# Design review: a minibinder for a HAD-IA family hydrolase

This site mixes greasy side chains with charged ones, spread over strands, loops and helices. A binder must cover the nonpolar surface without burying polar groups that have no partner. The target is a HAD-IA family hydrolase from the Terrabacteria group, possibly a single domain of it, and the binder has 85 residues. Every structure and binding verdict here is computed, and none has been checked by experiment.

Target sequence: MDFLCQAIIFDVDGVLINSDPVAERHWRIWADRHGVDFEAILRIHHGRPTIETIRQVAPHVDAAKEAHIKETAEADDTNGLILYPGAKELLAGLPRDRWGVATSGTRRTVSLRFPHLGLPEPLVMVTADDVQRGKPAPDPYLLAAEQLGVAPTDCRLKMPPLG

Starting binder: MDVKEFYIKALGEFVEILIEQKVSPEEIKEVIKEIDEAVEEIEKNIKDEQEVKAKIKLKIIMRLMKVLDSNKDKPVAVIVEPPNN

In silico complex, binder last:
Amino acid sequence: MDFLCQAIIFDVDGVLINSDPVAERHWRIWADRHGVDFEAILRIHHGRPTIETIRQVAPHVDAAKEAHIKETAEADDTNGLILYPGAKELLAGLPRDRWGVATSGTRRTVSLRFPHLGLPEPLVMVTADDVQRGKPAPDPYLLAAEQLGVAPTDCRLKMPPLG
Amino acid sequence: MDVKEFYIKALGEFVEILIEQKVSPEEIKEVIKEIDEAVEEIEKNIKDEQEVKAKIKLKIIMRLMKVLDSNKDKPVAVIVEPPNN
């Protein structure tokens, strides 16, 4: 195993799993409930924390409370998840102890979605609940690297989508 | 994005990392040549374009780990993330 001194830390959404259909369904449900323009949400929500999107489109609501409600409902929903082509083969080709995931989602979300899509369970999984500062801060990646037994020097590989 | 376009973009990201990690230009050229040859072999043996792209992605990731291992004094965590936009 020529690679045992290195580790790979995967983001989940946008790398292994396309969860956009689930996220957009829950934005529509939320938008309808609060009388907010769904198209306004669609224009800005990608790559942005839920709480920030809510603050922008609905400054009259308690954004922290509403973000929690939406994210909780969304976490258990596996309908419409799309496995990115090749993600399963990629993970199967790596030693189990040399890769992990770092996600803005919860442990429950990953634990439900990975088996649902036929992905191997990560031995190292760092979630938003494991750190004080989530992505884009380096904290989740540093913790995952530590759990994989590697120094916290990193480099970032931004792979194009497969399809 | 067809296979050729996918490969060019993925290889570009790979090369940028090698430059940032101060891998010598001579080694970068050698590694690119090795990846080119592996990709030709993948395309000969596999007709499904999605499977070809996945195999190319895996090859690039595994080769990155190998070149970093030989060029760095200590382990490096490779973070795989979606493109910025």

The starting design, which has no reliably modelled binding position, is the first lead. Each candidate is made from the current lead and compared with it.

## Candidate 1: A77W

Ala77, in the binder's strand, has no dependable contacts yet. With tryptophan there, the candidate is a poorer predicted binder and is dropped. It still finds no settled position, so contacts cannot explain the result.

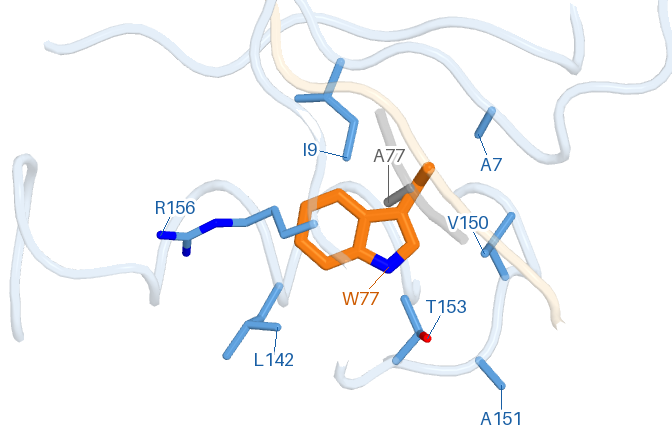
A77W near target Ile9, Val150 and Ala151, with the old side chain gray, the new one orange and target residues blue. These views use one predicted model apiece and draw its polar contacts as dashes; the discussion ignores those that don't recur across predictions.

## Candidate 2: E30K/L58T

Glu30 lies in the binder's second helix and Leu58 in its third, neither with an established partner. The pair is predicted to strengthen binding and becomes the current lead. The binder now docks convincingly, with Thr58 against target Leu90 and Lys30 making no lasting contact. Threonine's methyl group may suit that leucine, but the two mutations cannot be credited separately.

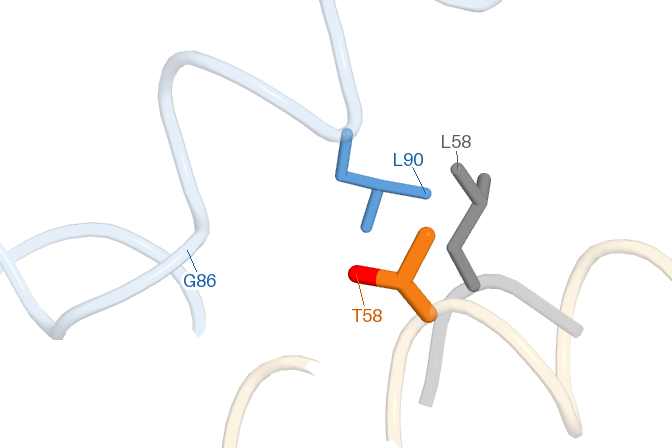
L58T with target Gly86 and Leu90.

## Candidate 3: V76S/E81Y

Binder Val76, just before the strand, forms backbone hydrogen bonds with target Gln6 and Ala7 and touches Thr153. Glu81, within the strand, pairs its backbone with target Leu157 and Met159, rests against Lys158 and forms a salt bridge with Arg156.

This candidate is predicted to bind far worse and is discarded. The docked arrangement becomes unreliable, perhaps through loss of the acid, of valine's preference for extended backbone, or both.

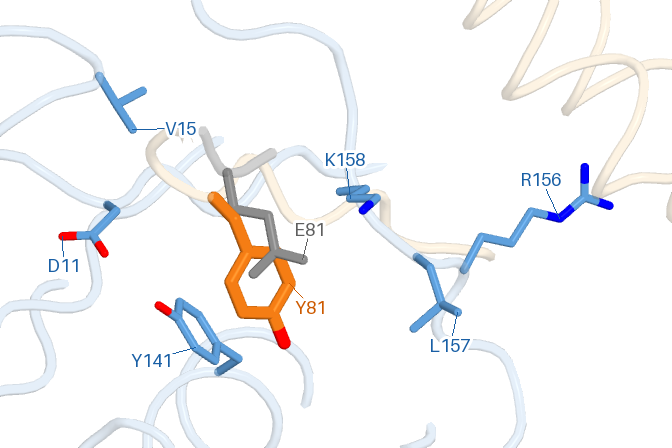
E81Y with target Tyr141, Arg156 and Lys158.

## Candidate 4: E81K

This mutation alone reverses the charge of binder Glu81, the partner of target Arg156. Predicted binding is worse, and the lead keeps its glutamate. Again no dependable complex forms. Lysine would face both Arg156 and Lys158, and neither it nor tyrosine supplies the negative charge this patch appears to want.

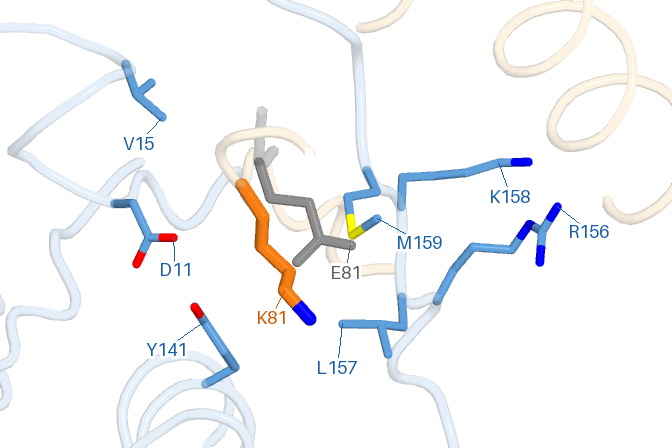
E81K with target Arg156, Lys158 and Met159.

## Candidate 5: K66H

Lys66, in the binder's third helix, has no persistent target contact. Histidine leaves predicted binding about the same and is not adopted. It too stays off the target, which probably explains the indifference, although binder Phe6 gains contact with target Pro161, and Lys9 with Pro160.

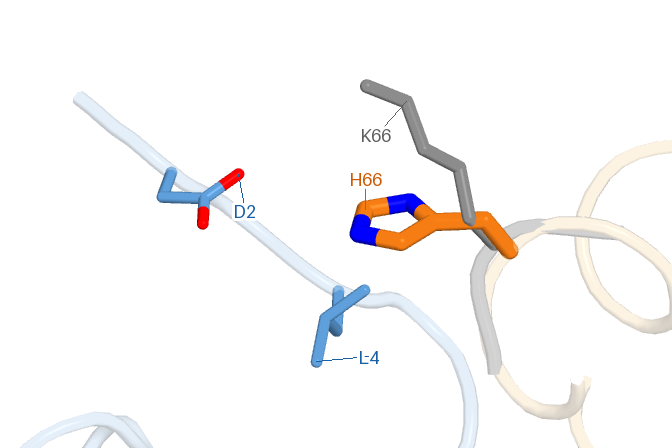
K66H with target Asp2 and Leu4.

## Candidate 6: F6H

Phe6, in the binder's first helix, lies against target Pro160 and Leu162. The histidine variant is a much poorer predicted binder and is set aside. It has no trustworthy docked position, suggesting that a smaller, more polar ring covers this greasy patch inadequately.

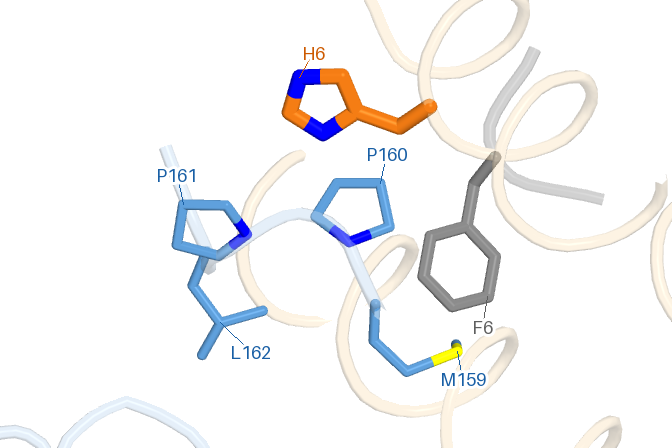
F6H with target Pro160, Pro161 and Leu162.

## Candidate 7: E13N

Glu13, also in the first helix, leans on target Lys158 without a salt bridge. Asparagine is predicted to bind better and enters the lead. It keeps that contact and adds a hydrogen bond to the Lys158 backbone, so a short amide may fit here better than a longer acid. Elsewhere, binder Leu68 reaches target Cys155, while Ile61 leaves Leu90 and hydrogen bonds to Cys5 and Gln6 disappear.

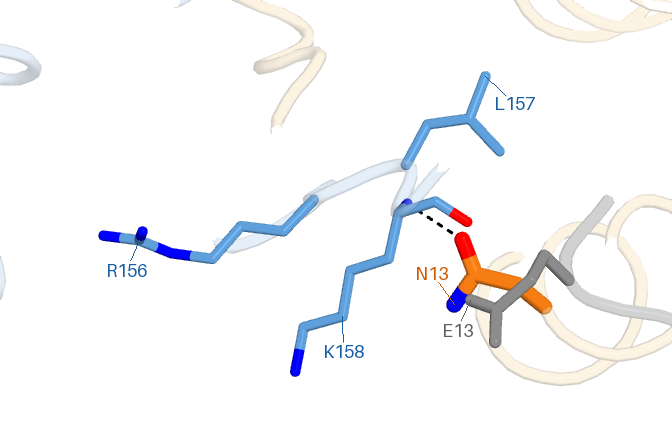
E13N with target Arg156, Leu157 and Lys158.

## Candidate 8: I17V/E20K

Further along that helix, Ile17 covers target Cys155, Arg156 and Leu157, while Glu20 grazes Asp154. Together the mutations give a better predicted binder, and both are carried forward.

Val17 touches only Leu157, and Lys20 has no regular partner. Binder Val78 gains contact with target Cys155, and Glu81 forms a salt bridge with Lys158. Removing an acid near Asp154 may relieve repulsion, or valine may let the helix settle; neither is tested alone.

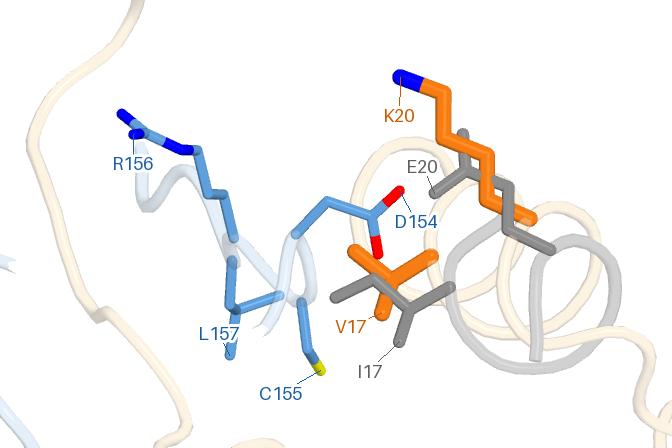
I17V/E20K with target Asp154, Cys155 and Leu157.

## Candidate 9: N84F

Asn84, in the binder's tail, only brushes target Lys158. Phenylalanine is predicted to strengthen binding and joins the lead. The ring makes no consistent target contact, leaving the gain unexplained.

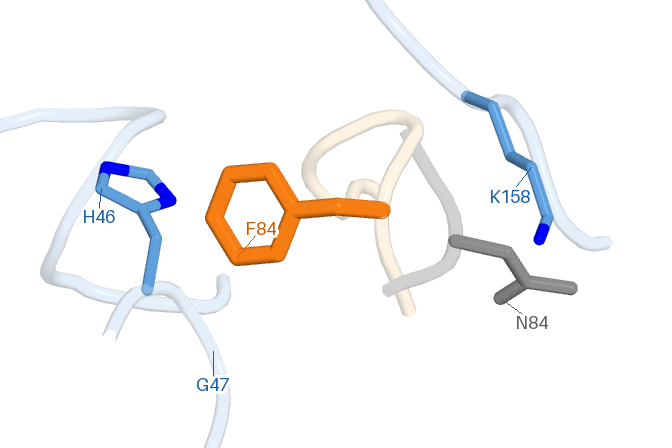
N84F with target His46, Gly47 and Lys158.

## Candidate 10: V78A

Binder Val78 pairs its backbone with target Ala7 and Ile9 and touches Cys155. Alanine is predicted to weaken binding, so valine stays. Those contacts all survive, but binder Leu64 loses Cys155, Asp69 loses its hydrogen bond to Gln6, and Ile61 meets Phe10, Leu90 and Met159. Valine's branched side chain probably steadies the strand and supports the neighbouring helix.

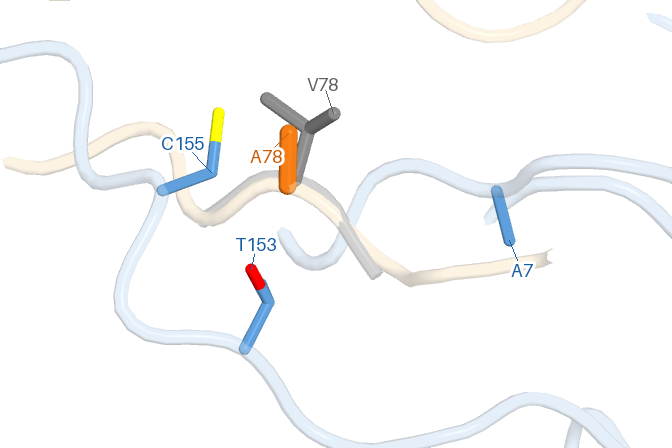
V78A with target Ala7, Thr153 and Cys155.

## Candidate 11: L68A

Leu68, late in the binder's third helix, sits against target Gln6. The alanine version is predicted to bind far worse and is not kept. Ala68 merely skims Asp2 and Phe3, while binder Leu64 trades Cys155 and Leu157 for Cys5. Leucine's bulk seems to help hold the helix in position.

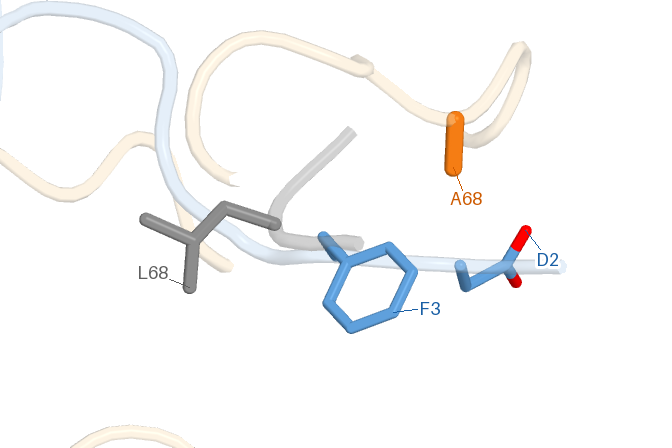
L68A with target Asp2 and Phe3, the old binder laid onto the new pose.

## Candidate 12: F6Y

This mutation adds a hydroxyl to binder Phe6, the ring covering target Pro160 and Leu162. The result is a better predicted binder and becomes the current lead.

Tyr6 keeps both contacts, although some packing is lost elsewhere, including binder Pro82 on target Val15. Set beside histidine, tyrosine suggests that a six-membered aromatic ring matters here. Its advantage over phenylalanine is not evident from the contacts.

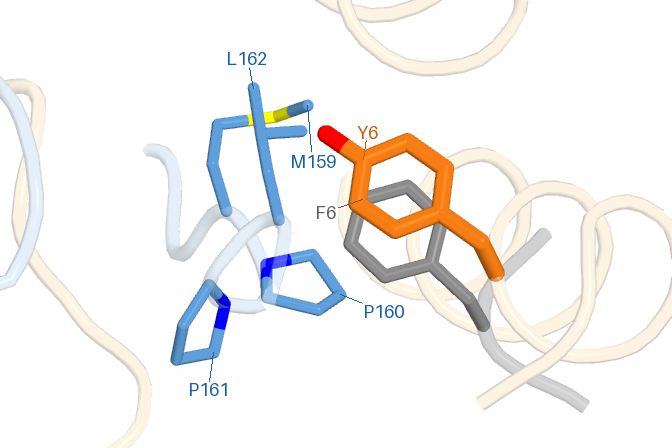
F6Y with target Pro160, Pro161 and Leu162.

## Candidate 13: M65Y

Met65, in the binder's third helix, spans target Gln6, Ala7 and Ile8. Tyrosine is predicted to weaken binding greatly, and methionine remains.

Tyr65 hydrogen-bonds to the Gln6 backbone and touches Gln6 and Ile8, but not Ala7. Across the interface, binder Asn13 stops packing against target Lys158, and Lys20 loses the salt bridge it makes with Asp154 in the current lead. A rigid ring may displace the binder where flexible methionine adapts.

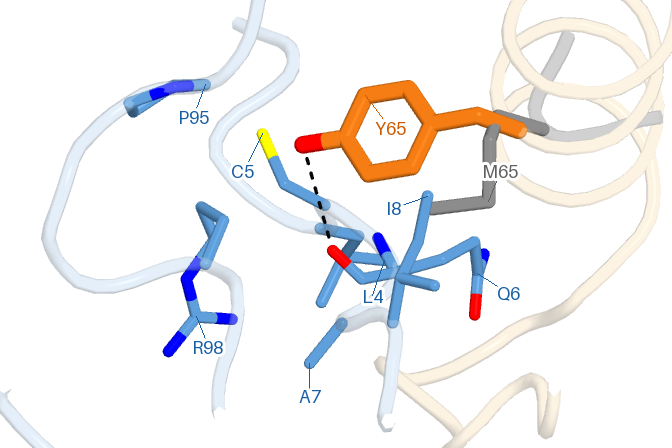
M65Y with target Gln6, Ala7 and Ile8.

## Candidate 14: Q50L

Gln50, early in the third helix, hydrogen-bonds to the backbone of target Leu162. With leucine, the candidate is predicted to bind about as well, and the lead is unchanged. Leu50 lies against Pro85 and Leu162, and binder Lys53 and Lys57 also pack against Leu162. That added packing may offset the loss of both the hydrogen bond and the Lys20 salt bridge.

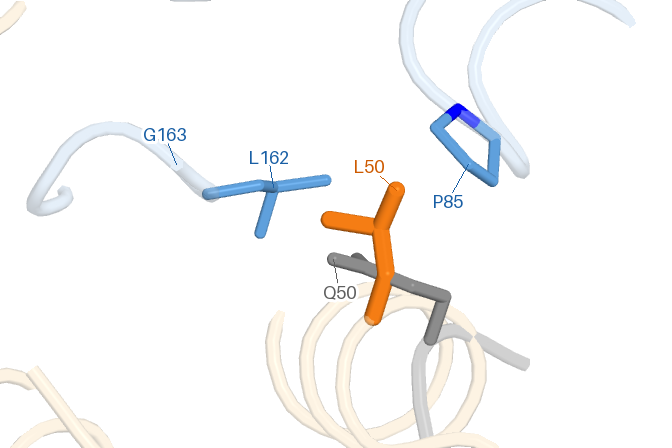
Q50L with target Pro85, Leu162 and Gly163.

## Candidate 15: L68Y/D69Y

Binder Leu68 rests on target Gln6, and Asp69 lightly touches Cys5 and Gln6. The double tyrosine is a far poorer predicted binder and is dropped.

Tyr68 only grazes Phe3 and Leu4, and Tyr69 finds no stable partner. Binder Asn13 loses packing on target Lys158, while Lys20 and Gln21 lose contacts with Asp154. Alongside the alanine result, this hints that position 68 needs leucine's shape, though D69Y may share the blame.

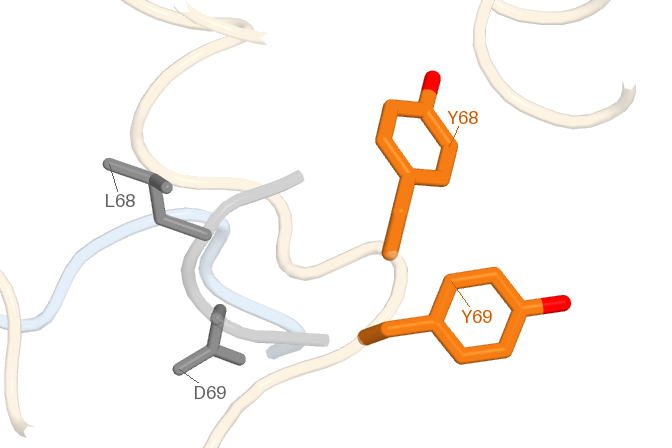
L68Y/D69Y, with the old binder laid onto the new pose and no target residue close enough to draw.

## Candidate 16: M65Y/D69E

Binder Met65 covers target Gln6 through Ile8, with Asp69 at the fringe of Cys5 and Gln6. Predicted binding is far worse, and neither mutation is retained. Tyr65 touches Cys5, Gln6, Ile8 and Leu94 and bonds to the Gln6 backbone, while Glu69 stays peripheral. Binder Asn13 again loses packing on target Lys158, and Ala77 leaves Ile9. Since M65Y alone is also strongly unfavorable, tyrosine is the likely cause.

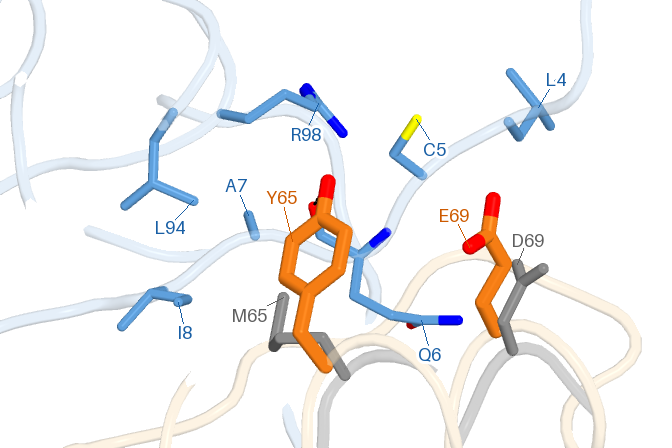
M65Y/D69E with target Cys5, Gln6, Ile8 and Leu94.

## Candidate 17: A54G/D69E

Ala54, in the binder's third helix, nestles against target Pro85, and Asp69 skirts Cys5 and Gln6. This combination is predicted to bind worse, so the lead stands.

Gly54 barely reaches Pro85, Gly86 and Leu162, while Glu69 meets Cys5. Binder Asn13, Lys20 and Ile60 lose packing on target Lys158, Asp154 and Leu157, respectively. Glycine removes a methyl group and may loosen the helix, but its effect is not isolated.

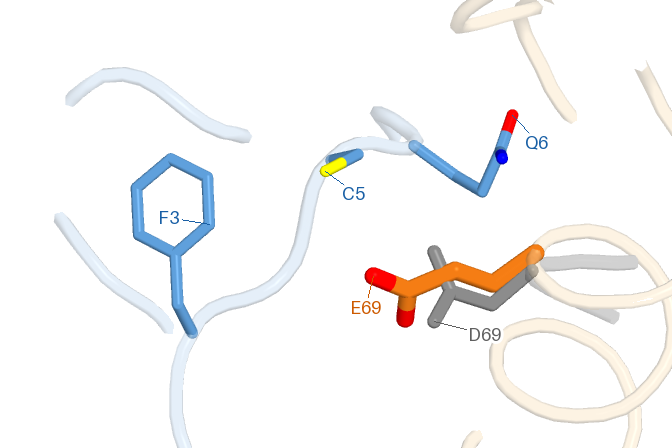
D69E with target Phe3, Cys5 and Gln6.

## Candidate 18: P83E

Pro83, just past the binder's strand, stacks against target Pro160 and Pro161. Glutamate makes a much poorer predicted binder and is not taken up.

Glu83 abandons the prolines, touching Lys158 and pairing its backbone with Met159. Binder Asn13 loses packing on target Lys158, and Lys20 and Gln21 lose contacts with Asp154. Proline's rigid, nonpolar ring probably positions the tail in a way the new hydrogen bonding cannot replace.

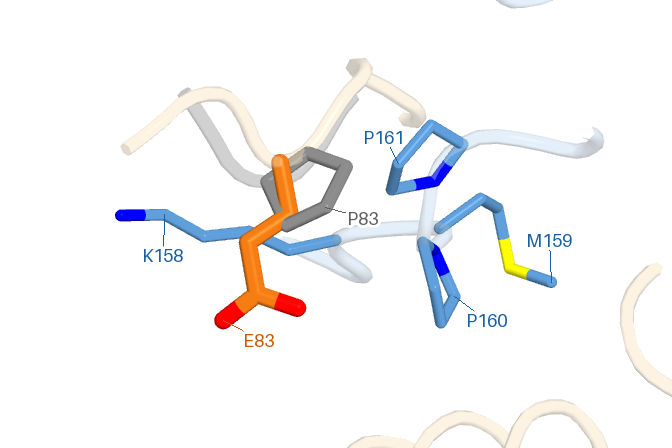
P83E with target Lys158, Met159, Pro160 and Pro161.

## What this target wants

The best design is candidate 12, carrying F6Y/E13N/I17V/E20K/E30K/L58T/N84F. It is predicted to bind far better than the start, with a confidently modelled interface.

Final binder: MDVKEYYIKALGNFVEVLIKQKVSPEEIKKVIKEIDEAVEEIEKNIKDEQEVKAKIKTKIIMRLMKVLDSNKDKPVAVIVEPPFN

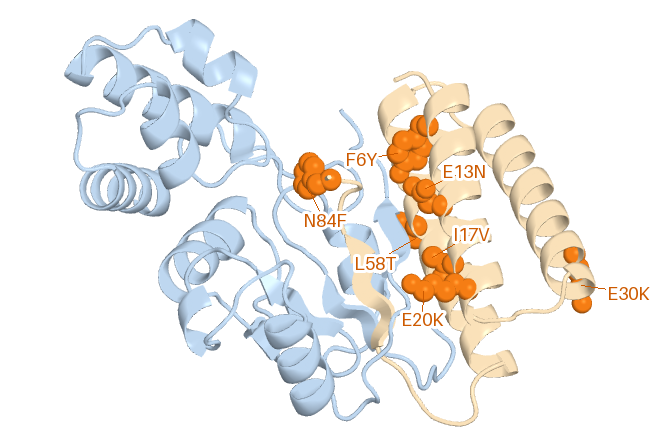
The whole final complex, with the target pale blue, the binder pale orange and side chains that differ from the start as orange spheres.

The predictions favor a binder whose residues 76 to 81 pair backbone to backbone with target Ala7 to Asp11 on one side and Ala151 and Cys155 to Met159 on the other. Along this stretch they favor branched Val78 and an acid at 81, facing target Arg156 and Lys158. Just beyond, Pro83 suits target Pro160 and Pro161.

In the first helix, the models prefer a six-membered aromatic ring at 6, especially tyrosine, over target Pro160 and Leu162, and an amide at 13 for the Lys158 backbone. Val17 and Lys20, near target Leu157 and Asp154, are supported only as a pair, as are Lys30 and Thr58. In the third helix, flexible Met65 and aliphatic Leu68 are favored beside target Gln6. Positions 50 and 66 tolerate the replacements tried, and the benefit of Phe84 remains unexplained.

The predictions argue against histidine at 6, tyrosine at 65, alanine at 68 or 78, lysine at 81 and glutamate at 83. They also disfavor tryptophan at 77, though it was tried only before the binder had a reliable position. New local contacts are no guarantee of improvement: several poorer predicted binders gain some while loosening the first helix's hold on target Asp154 and Lys158.